CheD, a probable chemoreceptor glutamine deamidase from Pseudomonadota, is the target of this two-helix minibinder of 63 residues.

Target sequence: MIATSTTSTVRTVRQTIMQGEARASADERVIMSTVLGSCVATCLYDPIARVGGMNHYLLAKPLDQSVACSDGSYGLYLMELLINEMLKLGADKRRMKARLYGGANMSAGLSRIGSENAAFARQFLRDEAIQTVFEDLEGSNARRIEFSPVNGLVRARTVVGEAVPSIKPINLTKDNPRGGSQGQLGDVDLF

Starting binder: ESLREKRQKLPKKIMRAVKKALKKDPDWDSMSEAEKRKKIRRLLRSFFREFDSEMEEIKRRNQ

Here is the predicted structure of the unmutated complex.
């Protein structure tokens, strides 16, 4: 509220990252933002190059149906696009750190869509040896995030009001602390 | 075709190229899931390099 108005309102260039998009930036004025229900956002950051980027995806229901694939290639496309955009700005893949957000299980239809997106993101980062430094994944509530690509910082808040209890995980071993427990409160404060 | 139009077509172009290349791989059905993901990633990197090179050539021609 008041404290945030002194730090964020001057010289900010807001970029909204829509489903199916990936963007990178080295511009210190840029704040990338998005709202995530069952979608997942990957925020990558190279602290030496001071380059970061964000993608936003829903693997089961891409906006462009012509790219829908059951073999997982659409998710791989979005991840490789994000990495490629960062490399073009001078980032080094070996230095990238990741933060993951979203993947809520909100809808009654395919009840595990959020968890499937989260699992894909985790598997990709493991396969590529990209360090995940933070996760705020799954659960039943949507999230709004703001990412500073040059500083590698994310602010997140929970969007309250639409829970999907039928798909909310209750087995802690299945959703272990990596997925939703990061050593702080686990919920977002108000920015 | 403008740079903006080529960027809008990028997902379809890339995904079509990946699917075409995978259809020609005789070992696809015998690959593990990890091997399949690795193959897809390698194809994607190759196609992104081609696309980026094409965009740079268009920029040079329009200078």
């Amino acid at each position: 509220m008041i404290a945030t108005s002194t730090t964020s309102t001057v010289r900010t260039v807001r970029q909204t990252i829509m489903q199916g998009e990936a963007r990178a930036s080295a511009d210190e004025r840029v704040i990338m933002s998005t709202v995530l229900g069952s979608c997942v956002a990957t925020c990558l950051y190279d602290p030496i190059a001071r380059v970061g980027g964000m993608n936003h995806y829903l693997l089961a229901k891409p906006l462009d149906q012509s790219v829908a694939c059951s073999d997982g290639s659409y998710g791989l496309y979005l991840m490789e696009l994000l990495i490629n955009e960062m490399l073009k700005l001078g980032a080094d893949k070996r230095r990238m750190k990741a933060r993951l957000y979203g993947g809520a299980n909100m809808s009654a239809g395919l009840s595990r869509i959020g968890s499937e997106n989260a699992a894909f993101a985790r598997q990709f980062l493991r396969d590529e040896a990209i360090q995940t430094v933070f996760e705020d994944l799954e659960g039943s509530n949507a999230r709004r995030i703001e990412f500073s690509p040059v500083n590698g910082l994310v602010r997140a808040r929970t969007v309250v009001g639409e829970a999907v209890p039928s798909i909310k995980p209750i087995n802690l071993t299945k959703d272990n602390p990596r997925g939703g427990s990061q050593g702080q409160l686990g919920d977002v404060d108000l920015f | 075709e403008s740079l903006r139009e080529k960027r809008q077509k990028l997902p379809k172009k890339i995904m079509r190229a990946v699917k075409k290349a995978l259809k020609k791989d005789p070992d696809w059905d015998s690959m593990s899931e990890a091997e399949k993901r690795k193959k897809i990633r390698r194809l994607l990197r190759s196609f992104f390099r081609e696309f980026d090179s094409e965009m740079e050539e268009i920029k040079r021609r329009n200078q």

The site is a largely helical face of CheD. It includes L76, Y77, L81 and N84, the acidic residues E80, E85, D127 and E128, and the basic K88.

All structures and effects on binding described here are computed, with none measured in an experiment. Each variant mutates the reference, the best binder up to that point, and is compared with it.

## K12R and F48Y

What happens when the binder takes K12R and F48Y together? Predicted affinity decreases sharply. In the reference, K12 touches the target's S66, while F48 nestles among the target's Y77, E80, L81 and N84. The variant cannot be placed reliably on CheD. Tyrosine's extra hydroxyl may fit that niche poorly, but either mutation could be responsible.

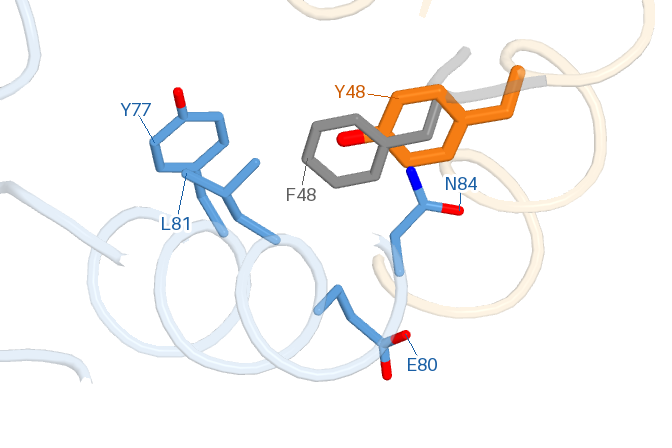
F48Y laid onto the reference pose by target Y77, E80, L81 and N84, with the old side chain gray, the new orange and the target blue. Dashes in these pictures mark polar contacts in a single prediction; some don't hold up in repeat predictions, and the text doesn't count them.

## I40L and F48H

How does the binder fare with I40L and F48H? Predicted binding is much weaker. The binder sits differently, and L40 keeps isoleucine's contact with the target's S73 but loses L76. H48 trades phenylalanine's niche for a hydrogen bond to target Y77 and contact with F191. Its smaller, more polar ring may be a poor anchor, though the pair is not separated.

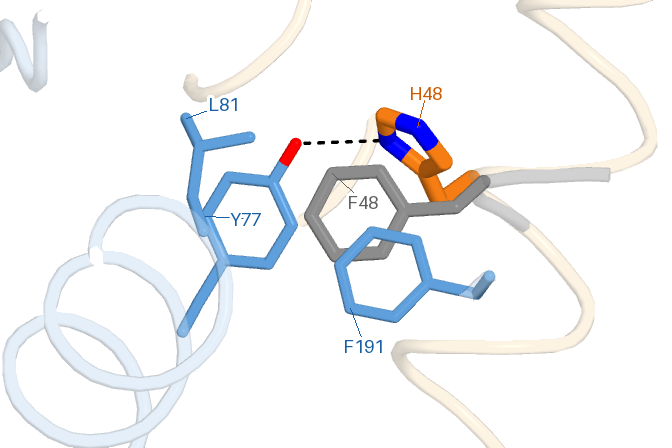
F48H near target Y77, L81 and F191, with the old binder laid onto the new pose.

## M55L

Does M55L, in the second helix, make a difference? It is predicted to be harmful. Neither side chain keeps a lasting contact with CheD, and although the binder moves somewhat, the contacts do not explain the loss.

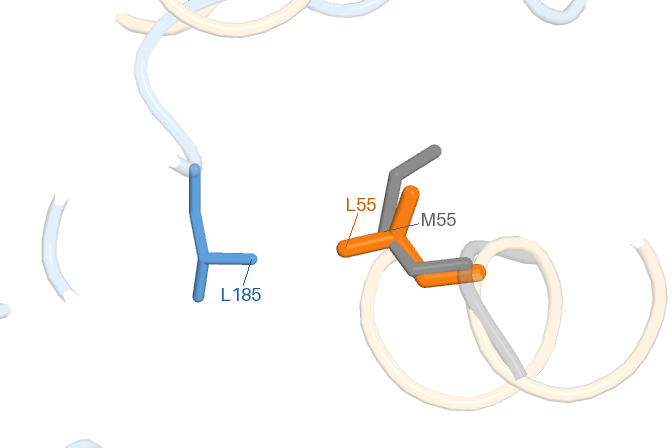
M55L near target L185, with the old binder laid onto the new pose.

## P11A and D52E

What about P11A with D52E? This variant comes out ahead in the prediction and becomes the reference. A11 rests against the target's Y77 as proline did, and alanine generally suits a helix better. D52 had a hydrogen bond to target N84 and a salt bridge to K88, whereas E52 only grazes K88.

As the binder resettles, its R7 and R41 gain salt bridges to the target's E21 and E80, while its R45 loses one to E128. The benefit may lie in this rearrangement, and neither mutation can claim it alone.

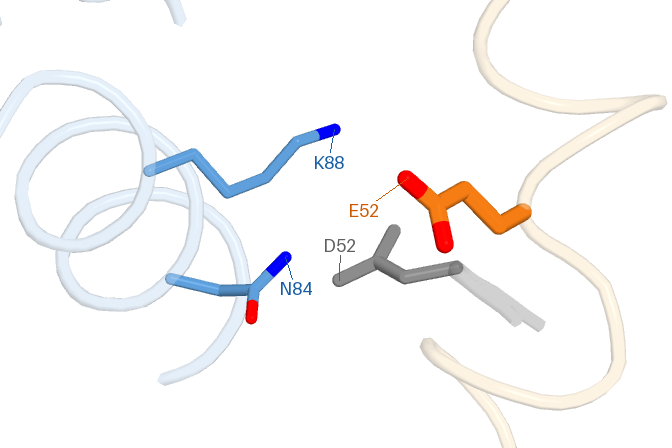
D52E beside target N84 and K88.

## R7E and F48D

How do two new acids, R7E and F48D, affect binding? Predicted binding is greatly reduced, and no dependable arrangement of the complex emerges. The binder's R7 had paired with target E21, which glutamate would be expected to repel. Aspartate at 48 replaces a hydrophobic ring with a negative charge beside target E80. Both changes are plausible causes.

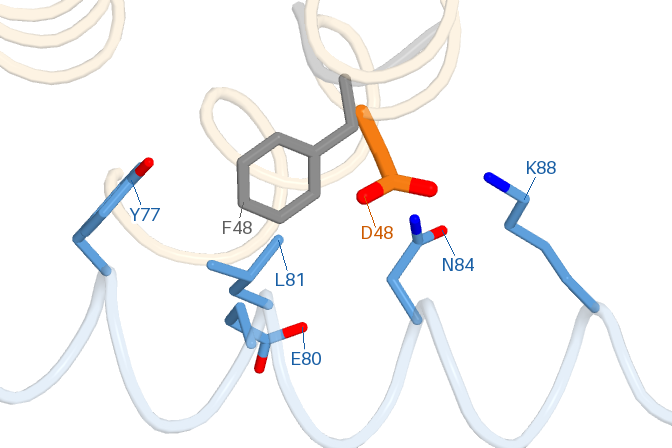
F48D laid onto the reference pose among target Y77, E80, L81, N84 and K88.

## R45D and F48L

What follows from combining R45D and F48L? The variant falls far behind in the prediction, with its position on CheD uncertain. The binder's R45 had formed a salt bridge with target E80, so aspartate probably turns attraction into repulsion. Leucine keeps position 48 hydrophobic but may not replace the ring's broad surface. Their shares of the loss are unknown.

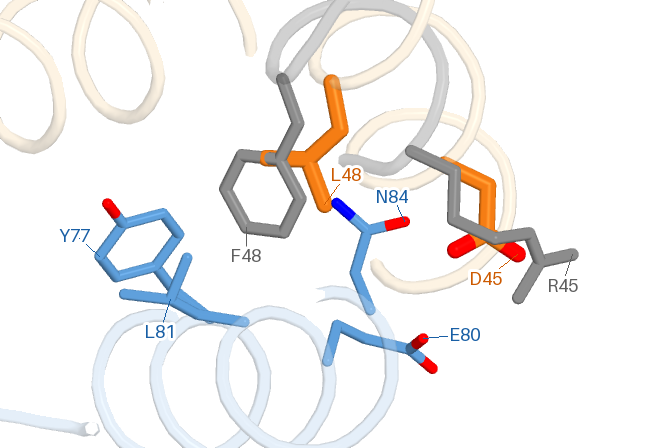
F48L and R45D beside target Y77, E80, L81 and N84.

## R42K

Does R42K matter? Predicted binding is essentially unchanged, and the reference stays. Neither arginine nor lysine engages CheD consistently from this spot on the second helix, and the positive charge is preserved.

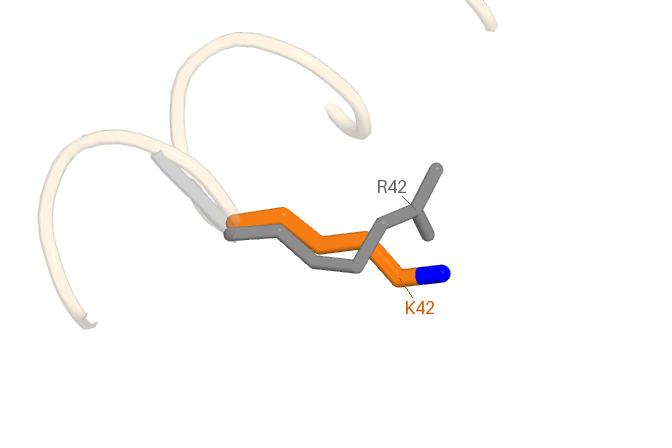
R42K, with no target residue close enough to draw.

## F48Y and N62L

What does F48Y do when paired with N62L? Predicted affinity drops steeply. Y48 still touches the target's L81 and N84 but loses Y77 and E80, while position 62 just brushes target R23 before and after. The binder shifts, and its R4 replaces R7 as the partner of target E21. Both variants containing Y48 fare badly, which points toward the hydroxyl without isolating it.

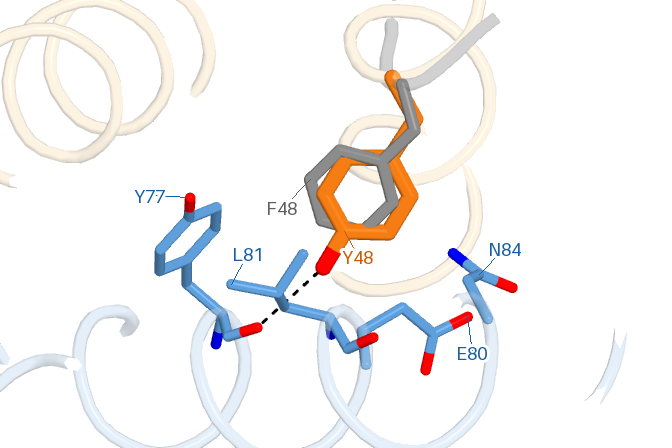
F48Y among target Y77, E80, L81 and N84.

## K59R

And K59R, near the end of the second helix? Predicted affinity increases, and the mutation joins P11A and D52E in the reference. Like lysine, R59 forms a salt bridge with the target's E85, but it also lies against target K88, where lysine merely brought a like charge close.

With a shift of the binder, its E52 takes over from E56 in pairing with K88, and E56 no longer sits near the acidic E85. Arginine's longer reach and flat tip may allow this better match of charges.

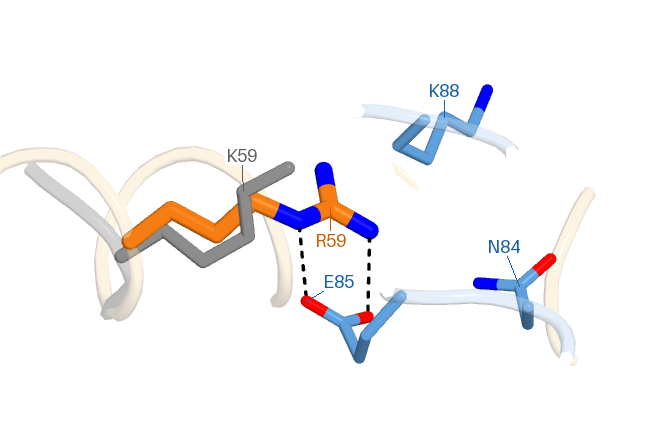
K59R by target N84, E85 and K88, with the old binder laid onto the new pose.

## R41I and R45N

What is the effect of R41I with R45N? The pair is predicted to be very harmful, and no trustworthy binding position is found. The binder's R41 had lain against target L76 and F124 while bridging to E80 and E128, and R45 also paired with E80. Two neutral replacements probably leave this acidic patch without partners.

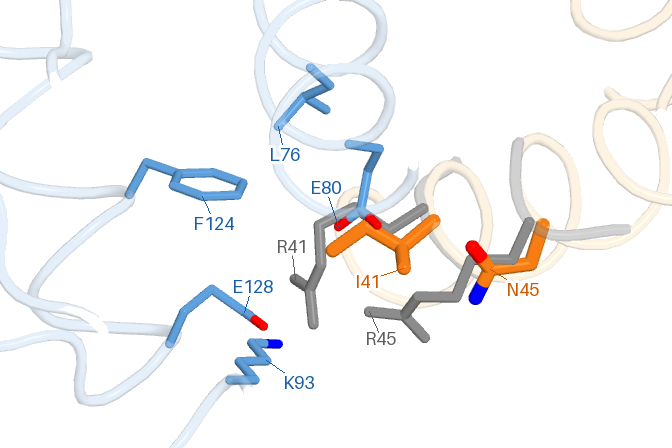
R41I and R45N laid onto the reference pose near target L76, E80, K93, F124 and E128.

## R37A and R41E

Where do R37A and R41E take the design? Predicted binding is far weaker, again without a credible placement. The binder's R37 had touched target L76 and formed a salt bridge with D127, which alanine cannot do. Glutamate at 41 would face the target's E80 and E128. Together they likely spoil the charge match.

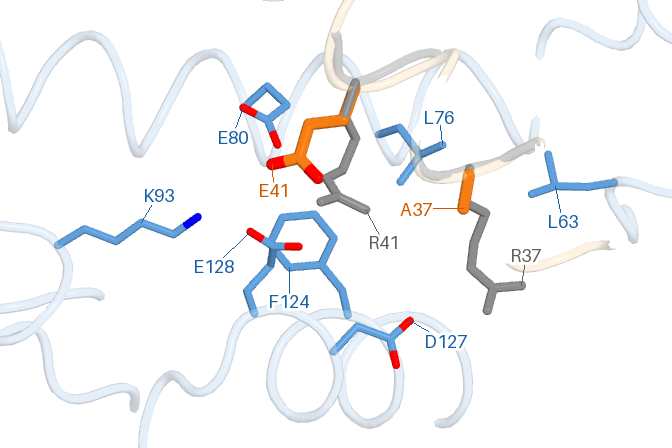
R41E and R37A laid onto the reference pose near target L63, L76, E80, K93, F124, D127 and E128.

## A11S

What does A11S do in the first helix? It is predicted to be harmless, with no clear gain, so alanine stays. Serine keeps the contact with target Y77 and adds a hydrogen bond to it. That bond may only repay the cost of taking the hydroxyl away from water.

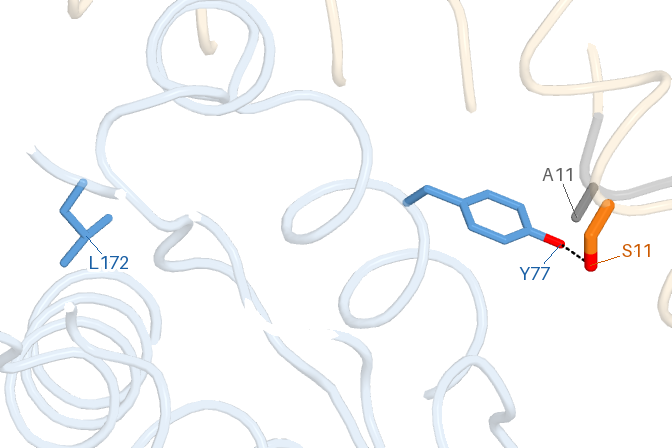
A11S near target Y77 and L172.

## K12I and R59S

How does K12I with R59S compare? It comes out behind in the prediction. I12 touches the target's D64, where lysine had no lasting partner. S59 replaces arginine's salt bridge to target E85 with a hydrogen bond and loses contact with K88, which now pairs with the binder's E56 instead of E52. The lost arginine is the likelier cause, though this is an inference.

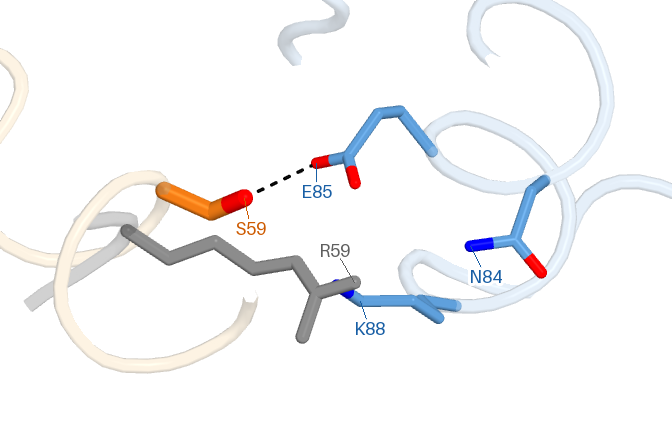
R59S beside target N84, E85 and K88.

## R16K and R42K

Do R16K and R42K together change anything? Predicted affinity stays about level, and neither is kept. Both swaps preserve charge at binder positions that have no regular contact with CheD before or after.

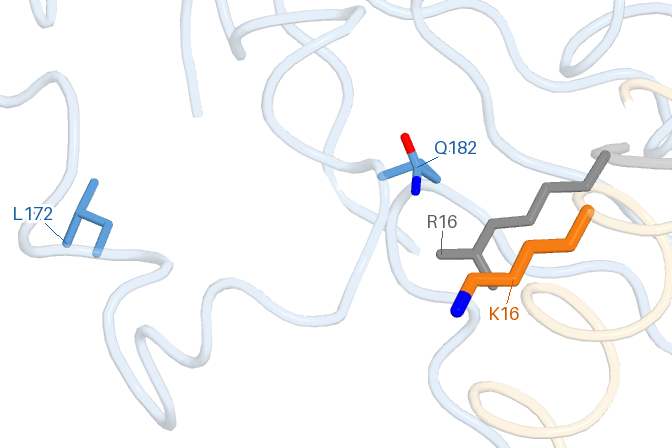
R16K near target L172 and Q182.

## K12V

What about K12V alone? Predicted binding holds about steady, so the reference stands. Neither side chain has a persistent target partner, though the binder moves and its R59 comes near the like charge of target K88. This tolerance at position 12 supports blaming R59S for the earlier loss.

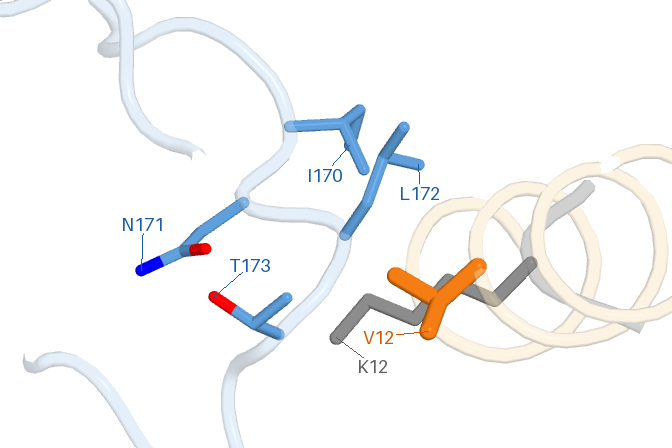
K12V near target I170, N171, L172 and T173.

## The resulting design

The best design carries P11A, D52E and K59R. Its predicted binding is much stronger than the starting binder's, and its interface is modelled with confidence.

Final binder: ESLREKRQKLAKKIMRAVKKALKKDPDWDSMSEAEKRKKIRRLLRSFFREFESEMEEIRRRNQ

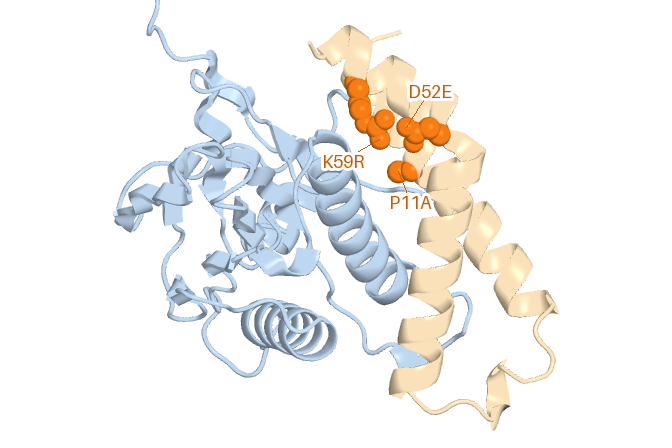
The final complex, with CheD pale blue, the binder pale orange and side chains that differ from the start as orange spheres.

## What CheD wants from a binder

The predictions favor a hydrophobic center around the target's L76, Y77 and L81, supplied by the binder's A11, I14, M15, I40, L44 and F48. Small side chains suit position 11, where alanine and serine perform alike. Phenylalanine is the favored choice at 48: every variant replacing it does far worse, although each also carries a second mutation.

Around that center, the predictions favor complementary charges. The binder's R37, R41 and R45 meet the target's acidic D127, E128 and E80. Further along, arginine at 59 pairs with target E85 and outperforms lysine, while the binder's E52 pairs with target K88.

Binder positions 12, 16 and 42 tolerate the valine or lysine swaps described, but M55L shows that a residue without lasting contacts can still matter. Above all, the predictions argue against replacing F48, removing pairs of arginines from the acidic patch, or pointing acidic side chains toward it.